The target was XisI, a bacterial protein, and the sequence used may represent a single domain of it. Its binding site combined two helical stretches with adjoining loops, placing hydrophobic side chains among several acidic ones.

Target sequence: MDKITEYKTIVSALVTEIAEMTPADEQAETQLIIDNERGHYLLFSVGWQQNRREYLPFVHIDIQPNGRVYIQHDGTDLKIALLLVEKGIPKQDIVLAFQAPHRRHLIGEFAVA

The starting binder was an antibody Fv: VH: QVQLQESGPGLVKPSETLSLTCTVSGFSVSSYAHHWVRQAPGKGLEWLGVILRNGTTYYNTPFTSRLTISVDTSKNQFSLKLSSVTAADTAVYYCARNTGFIIDHWGQGTLVTVSS VL: EIVLTQSPDFQSVTPKEKVTITCRASQSEISSIHWYQQKPDQSPKLLIKHTSELDSGIPSRFSGSGSGTDFTLTINSLEAEDAATYYCQQRELSIPTFGQGTKLEIK

Structure prediction before any mutation:
Amino acid sequence: MDKITEYKTIVSALVTEIAEMTPADEQAETQLIIDNERGHYLLFSVGWQQNRREYLPFVHIDIQPNGRVYIQHDGTDLKIALLLVEKGIPKQDIVLAFQAPHRRHLIGEFAVA
Amino acid sequence: QVQLQESGPGLVKPSETLSLTCTVSGFSVSSYAHHWVRQAPGKGLEWLGVILRNGTTYYNTPFTSRLTISVDTSKNQFSLKLSSVTAADTAVYYCARNTGFIIDHWGQGTLVTVSS
Amino acid sequence: EIVLTQSPDFQSVTPKEKVTITCRASQSEISSIHWYQQKPDQSPKLLIKHTSELDSGIPSRFSGSGSGTDFTLTINSLEAEDAATYYCQQRELSIPTFGQGTKLEIK
């Protein structure tokens, strides 16, 4: 199994477990959106809180053709980057993309691009 | 109103199977992940296991060979079976609901005594 | 596996006193913790979520803080009804970990 396919398997399993921990009630549904071909993994909270529209991505991970895993957004308290490391993705293959590119050099051990 | 209520025998003989049911109301059991937690008399909280919305289970390591958690959607219930019990399994057993990544609603607890 | 160690295990307290309880992770930094209050013969009750956010209906005398491996729960002016056992809790995705508990009793 090549590196990108292995990472897709790991990330897909992680976002699925996150989705299965979150509610599926009338007020807000967690929608899991996976595009394995293009390497996009997203979780949305979608619904209505009385008169307020709830429409919010709270997890977004991309696996790019360079073989690196980009965490575009982590709206959880789980430290998703560390969970990915525990599942076998080395820190040098993870980009904390929610940080501006010029700030990534301040974050040791993770990839900058 | 969100409610969880444990039920089952209060006394179980050693070597037998402890079986508890949690009946939930105010929400669908299939819409949330659920935990079982126990507390021996005078002791702290001990997490037993969780069942996710898709039926996936994770059990605390000491219990992996003895514990089964399952869901009955038609009765709006989830349950615990703990086999081969000893006096060390005497505890108050709590069922609890997981909302997001927080255990936010607990049952009242039910005492189970393991005694001859 | 992460172990949460609370300090102290037990404390006798006087009403109106400021009380601080600590929770320390054993191995690695965690992003946040939750605090539960358990009064005698009752089930646990969520008190503070995400390190510092009071759950609905919790009095403002309770506060939480911390980051990394060290977290605190503070009761700024203790009331007699606050005599209880307090637990910190963190989780690795689906699997929660509880601290051993801190029992507060009124002198």

Binder residues carry the prefix H: for the heavy chain or L: for the light chain, and target residues have none. Numbering is sequential along each chain and follows no antibody scheme. All structures were computed, and the effect of each change was inferred from those predictions without any measurement.

One side of the site comprised helical L14 and E17 through M21, followed by a loop from T22 to D25. The other comprised loop residues D77 through K79 and helical L82, L83, E86 and K87. Each step applied a change to the incumbent, the best design up to that point.

Following L:E92K, in CDR-L3, the complex showed improved predicted binding. The original glutamate had lain close to the like charge of E86, whereas lysine rested against E86 and formed a salt bridge with it. Exchanging repulsion for attraction probably explained the gain, although L:S32 also came into contact with D77, and L:R91 with L78. This variant became the incumbent.

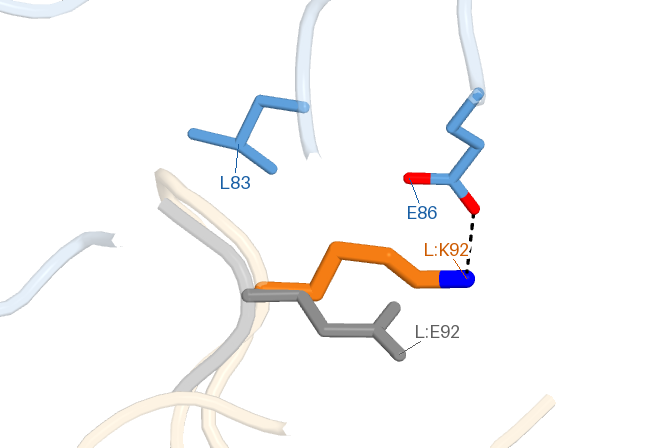
L:E92K is shown with L83 and E86, with the old side chain gray, the new one orange and target residues blue. Dashes in these pictures mark polar contacts in a single prediction; only those that persist from model to model count as bonds in the text.

The binder with H:Y32F, in CDR-H1, was predicted to roughly match the incumbent. Tyrosine had lain against P23 and hydrogen-bonded to D25. Phenylalanine lacked the hydroxyl for that bond but touched both residues, suggesting that the ring supplied most of what this position contributed. Tyrosine was retained.

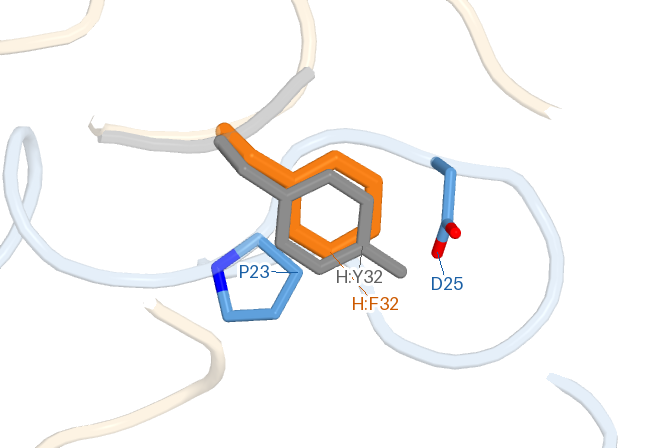
H:Y32F is shown with P23 and D25.

With the incumbent as the baseline, H:R53H in CDR-H2 sharply lowered predicted affinity. Arginine had hydrogen-bonded to the backbone of A19 and T22, formed both a salt bridge and a main-chain hydrogen bond with E20, and lain against E20, P23 and A24. The histidine variant could not be placed reliably on the target. Shorter and usually neutral, histidine was probably a poor partner for the carbonyl groups exposed where a helix ends. The change was discarded.

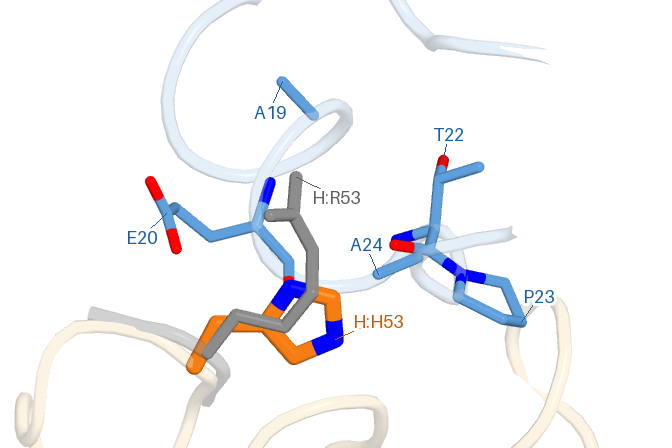
H:R53H is shown with A19, E20, T22, P23 and A24.

For H:Y32P, the affinity prediction was a steep decline from the incumbent. Proline touched M21 in place of P23 and D25, while H:S31 lost its main-chain bond to A24, H:R53 its contact with A24, and H:Y58 its bond to E17. New light-chain contacts with D77, L78 and E86 did not compensate. Since phenylalanine had been tolerated, the likely cause was loss of the aromatic ring, proline's constraint on the backbone, or both. The incumbent stood.

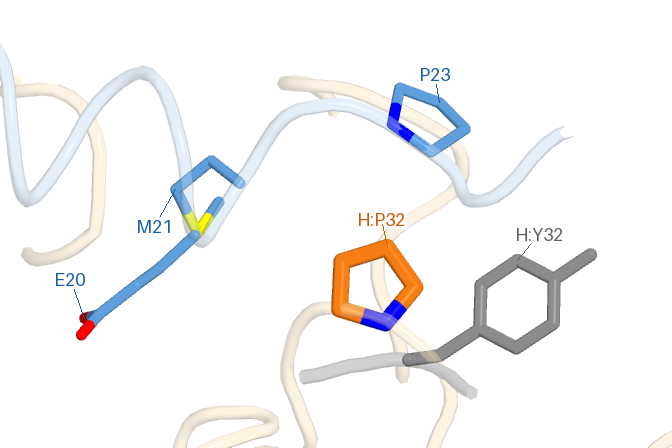
H:Y32P is shown with E20, M21 and P23, with the old binder superposed on the new pose.

The modelled effect of H:R53L was a large reduction in binding. No dependable arrangement of the complex emerged, so there were no new contacts to interpret. Leucine offered hydrophobic bulk, but its side chain could supply neither arginine's hydrogen bonds to A19 and T22 nor its charge, which plausibly accounted for the loss. Arginine stayed.

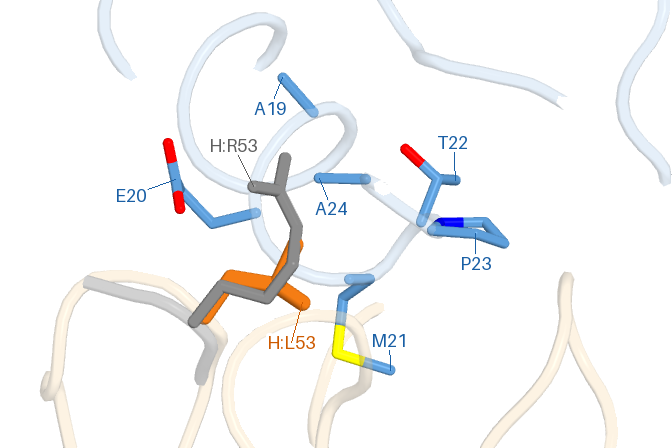
H:R53L is superposed on the earlier pose, beside target residues A19 through A24.

H:F101N, in CDR-H3, had essentially no effect on predicted binding. Phenylalanine had spanned both sides of the site, touching I18, M21, T22, T76 and L78. Asparagine kept the L78 contact and hydrogen-bonded to D77. Meanwhile H:T99 met P23, H:G100 formed a main-chain bond with M21, and the L:S94 backbone bonded to E17. These additions may have offset the lost hydrophobic packing, but the change was not adopted.

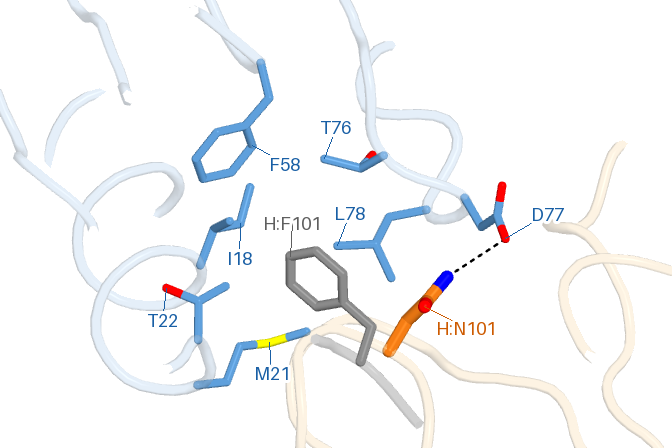
H:F101N is shown with target residues including I18, M21, D77 and L78.

Following H:R53M, predicted binding was severely impaired. Again the binder could not be positioned with confidence. Methionine resembles arginine in being long and flexible, yet its side chain is uncharged and donates no hydrogen bonds. Reach alone therefore seemed insufficient beside the backbone of A19 and T22, and the incumbent was kept.

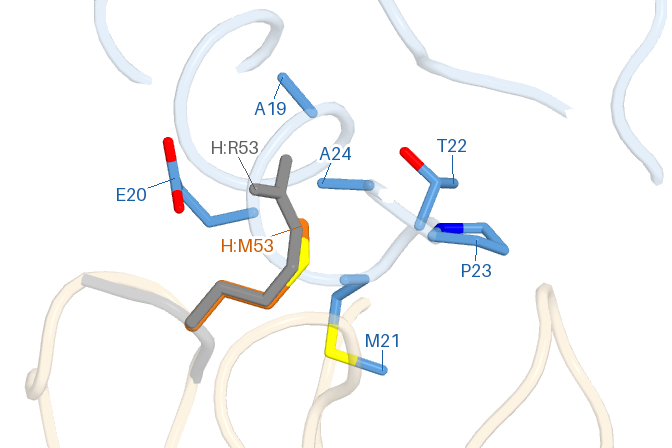
H:R53M is superposed on the earlier pose, beside target residues A19 through A24.

The binder with H:F101P was about equal to the incumbent in computed affinity. Proline only grazed M21 and L78, giving up most of the aromatic ring's contacts. As with asparagine, however, H:T99 reached P23, H:G100 bonded to M21 and L:S94 gained a backbone bond to E17. In this background, other contacts apparently could make up for the missing ring. Phenylalanine remained in place.

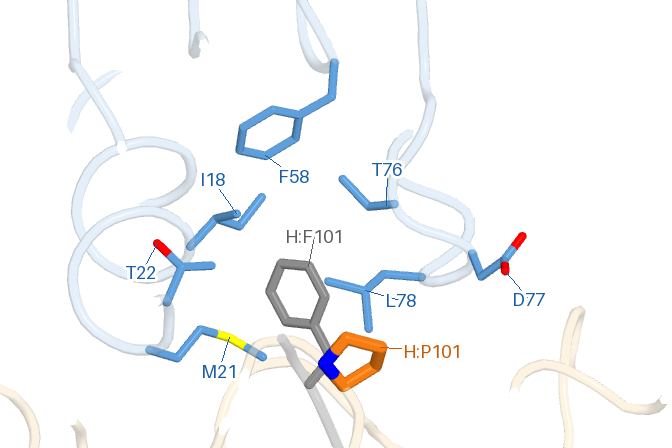
H:F101P is shown with target residues including I18, M21, T22 and L78.

Relative to the incumbent, H:R53Y lowered predicted affinity. The binder adopted a different pose, in which tyrosine hydrogen-bonded to D74 and lay against D74 and K79. Those contacts replaced arginine's network around the end of the helix and were presumably worth less. The change was rejected.

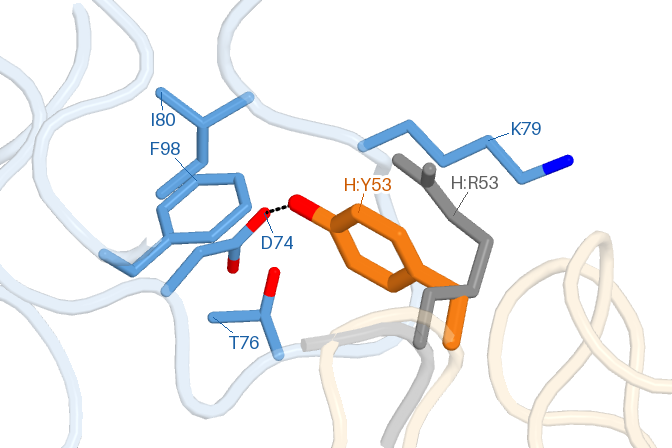
H:R53Y is shown with D74, T76, K79, I80 and F98, with the old binder superposed on the new pose.

For H:N98D, in CDR-H3, the affinity prediction was an improvement over the incumbent. Asparagine had hydrogen-bonded to the backbone of M21, whereas aspartate simply rested against that residue. H:G100 gained a main-chain bond with M21, and L:S94 gained contact with M21 and a backbone bond to E17. In return, H:F101 lost touch with T22 and T76, and L:S32 no longer packed against D77.

The loop may have settled more favorably around M21, but the same new bonds had appeared without benefit in the steps at H:F101, so the contacts explained the gain only partly. H:N98D joined L:E92K in the incumbent.

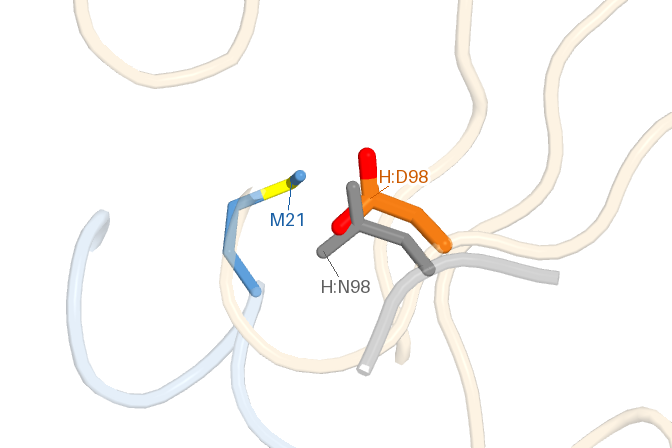
H:N98D is shown with M21.

The effect of the neighboring change H:T99D was reduced binding in the model. Threonine had only brushed P23, and aspartate made similarly faint contact with M21 and P23. On either side, though, H:D98 lost its packing with M21, and H:F101 lost I18 and M21. A second consecutive negative charge may have pulled the loop away from this hydrophobic patch. Threonine was retained.

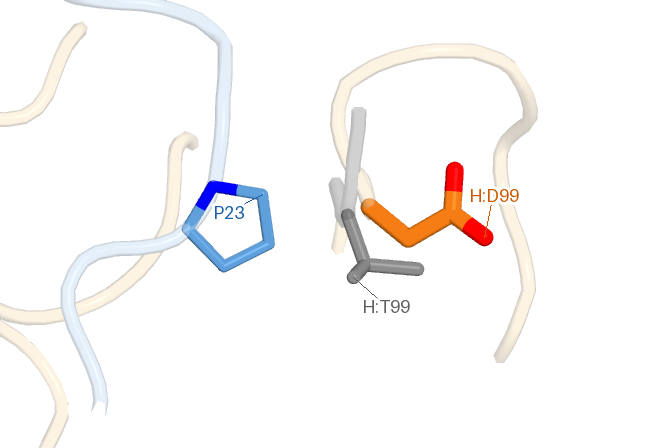
H:T99D is shown with P23.

L:L93N, in CDR-L3, was strongly unfavorable for predicted binding. Leucine had nestled among L14, E17, I18 and L83, bridging the two helices, whereas asparagine hydrogen-bonded to K87. Some contacts formed elsewhere, but H:R53 lost its salt bridge and main-chain bond with E20, and H:Y58 its packing against E17. Such distant effects suggested that the leucine helped to seat the whole Fv, a role for which a polar amide was poorly suited. The change was discarded.

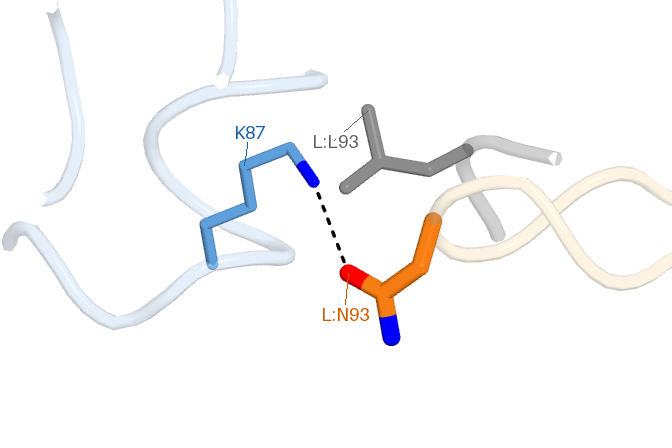
L:L93N is shown with K87, with the old binder superposed on the new pose.

Following L:R91Y, also in CDR-L3, the modelled complex showed improved binding. Arginine had scarcely reached M21, and tyrosine made only light contact with M21 and L78. H:L52 gained contact with E17, while L:K92 lost its packing against E86, though not its salt bridge, and L:S94 lost its backbone bond to E17. These shifts did not clearly explain the result, although a neutral ring may have suited the hydrophobic surroundings better than a charge. The change was carried forward in the incumbent.

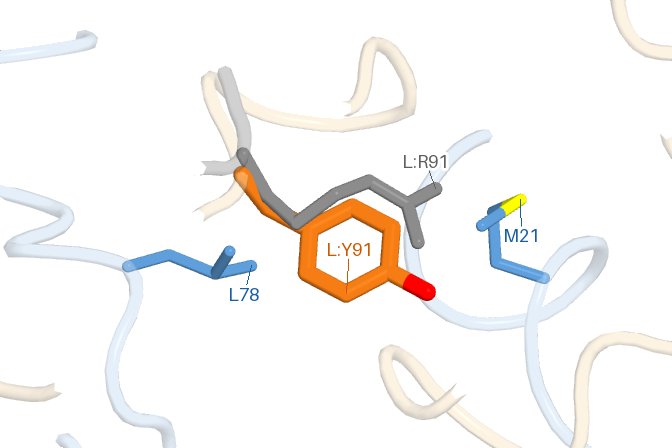
L:R91Y is shown with M21 and L78.

The binder with L:S94F, further along the same loop, was predicted to underperform the incumbent. Serine had hydrogen-bonded to E17 and touched M21, and phenylalanine preserved only the M21 contact. H:L52 and H:Y58 also stopped packing against E17, so the ring appeared both to remove a polar partner for this glutamate and to disturb its surroundings. Serine stayed.

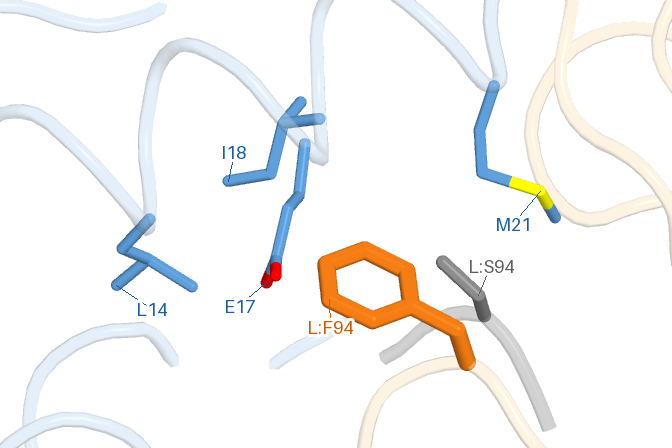
L:S94F is shown with L14, E17, I18 and M21.

Against the incumbent, L:S28W in CDR-L1 kept predicted affinity near baseline. Serine had made no consistent contact with the target. Tryptophan merely skimmed E86, and the adjacent L:E29 lost contact with L82. Extra bulk at this peripheral position seemed to find little to bind, and the change was not kept.

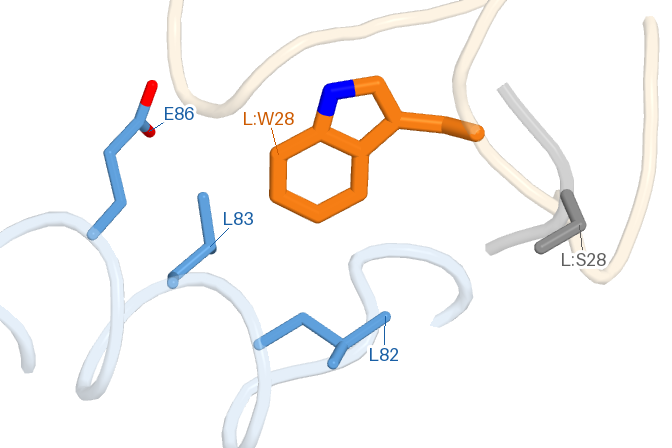
L:S28W is shown with L82, L83 and E86.

For H:F101I, computed affinity fell far below that of the incumbent. Phenylalanine had been lying against I18, M21 and L78, and the isoleucine variant yielded no trustworthy pose. Loss of the ring was an incomplete explanation, because asparagine and proline had been tolerated. Isoleucine's branching near the backbone may have fitted badly, or the intervening changes H:N98D and L:R91Y may have made the ring more important. The contacts could not distinguish these possibilities, and the incumbent stood.

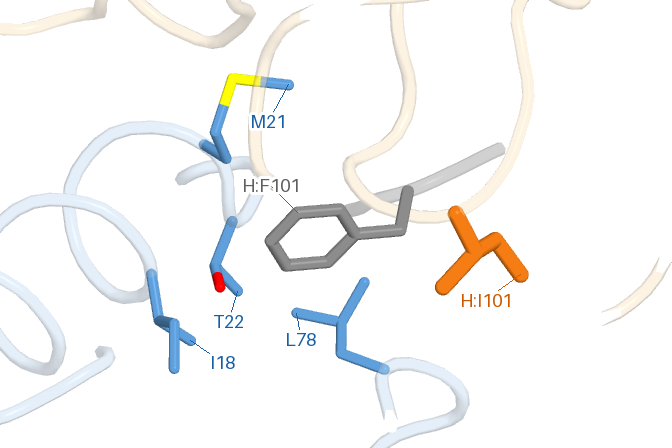
H:F101I is shown with I18, M21, T22 and L78.

The predicted effect of L:S94Y was weaker engagement of the target. Like phenylalanine, tyrosine kept contact with M21 but lost the hydrogen bond to E17, along with the packing of H:L52 and H:Y58 against that residue. A hydroxyl on a long aromatic side chain apparently could not stand in for one held close to the backbone. Serine was again retained.

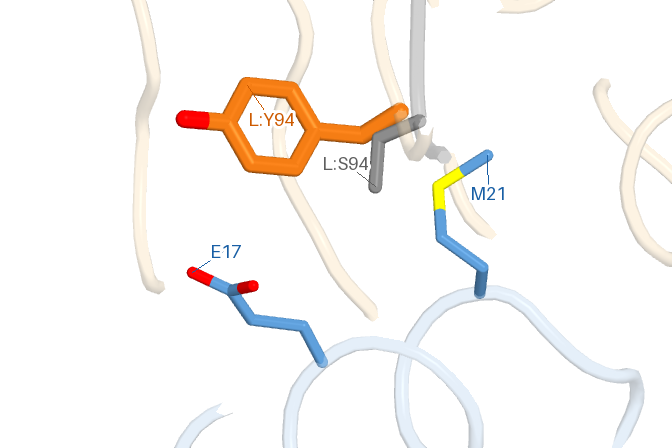
L:S94Y is shown with E17 and M21.

H:R53K was approximately neutral for predicted binding. Lysine preserved the hydrogen bonds to the backbone of A19 and T22 and the main-chain bond with E20, and it lay against E20 and T22. The salt bridge with E20 was absent, and minor contacts shifted elsewhere. Taken with the histidine, leucine, methionine and tyrosine variants, this suggested that a long, positively charged donor reaching the target backbone mattered more than the salt bridge itself. The incumbent kept its arginine.

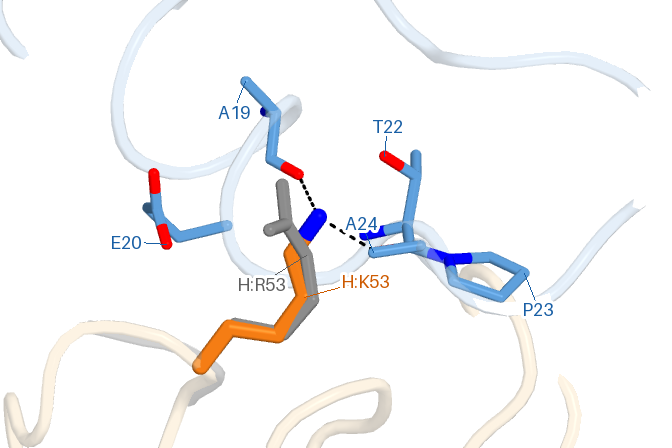
H:R53K is shown with A19, E20, T22, P23 and A24.

The best design overall combined L:E92K, H:N98D and L:R91Y, and was predicted to bind far better than the starting Fv, with a confidently modelled interface.

Final sequence: VH: QVQLQESGPGLVKPSETLSLTCTVSGFSVSSYAHHWVRQAPGKGLEWLGVILRNGTTYYNTPFTSRLTISVDTSKNQFSLKLSSVTAADTAVYYCARDTGFIIDHWGQGTLVTVSS VL: EIVLTQSPDFQSVTPKEKVTITCRASQSEISSIHWYQQKPDQSPKLLIKHTSELDSGIPSRFSGSGSGTDFTLTINSLEAEDAATYYCQQYKLSIPTFGQGTKLEIK

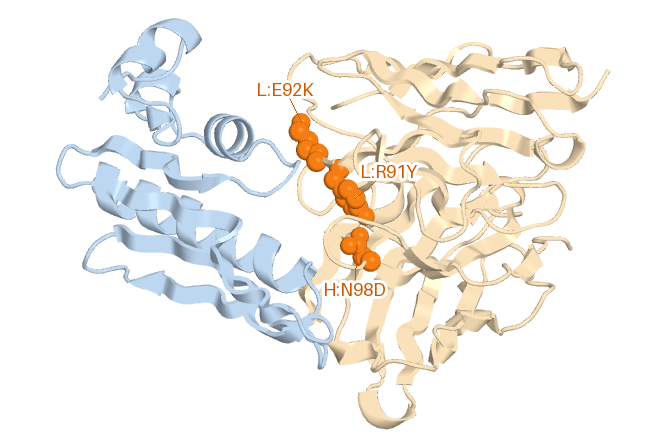
The final complex is shown with the target pale blue, the binder pale orange and the side chains that differ from the start as orange spheres.

Taken together, the predictions favored a binder anchored at H:53 and L:93. At H:53 they called for arginine or lysine, able to reach the backbone of A19 and T22 at the end of the helix. At L:93 they favored a hydrophobic leucine among L14, I18 and L83. Around these anchors, they preferred an aromatic ring at H:32 against P23, a small hydrogen-bonding side chain at L:94 beside E17, and a positive charge at L:92 opposite E86. Aspartate at H:98 and tyrosine at L:91 were favored near M21 for less certain reasons, and phenylalanine at H:101 was the supported choice in their company.

The predictions disfavored uncharged replacements at H:53, proline at H:32, asparagine at L:93, aromatic bulk at L:94, an acid at L:92 or H:99, and isoleucine at H:101 in the final background. Enlarging the peripheral side chain at L:28 offered no expected benefit.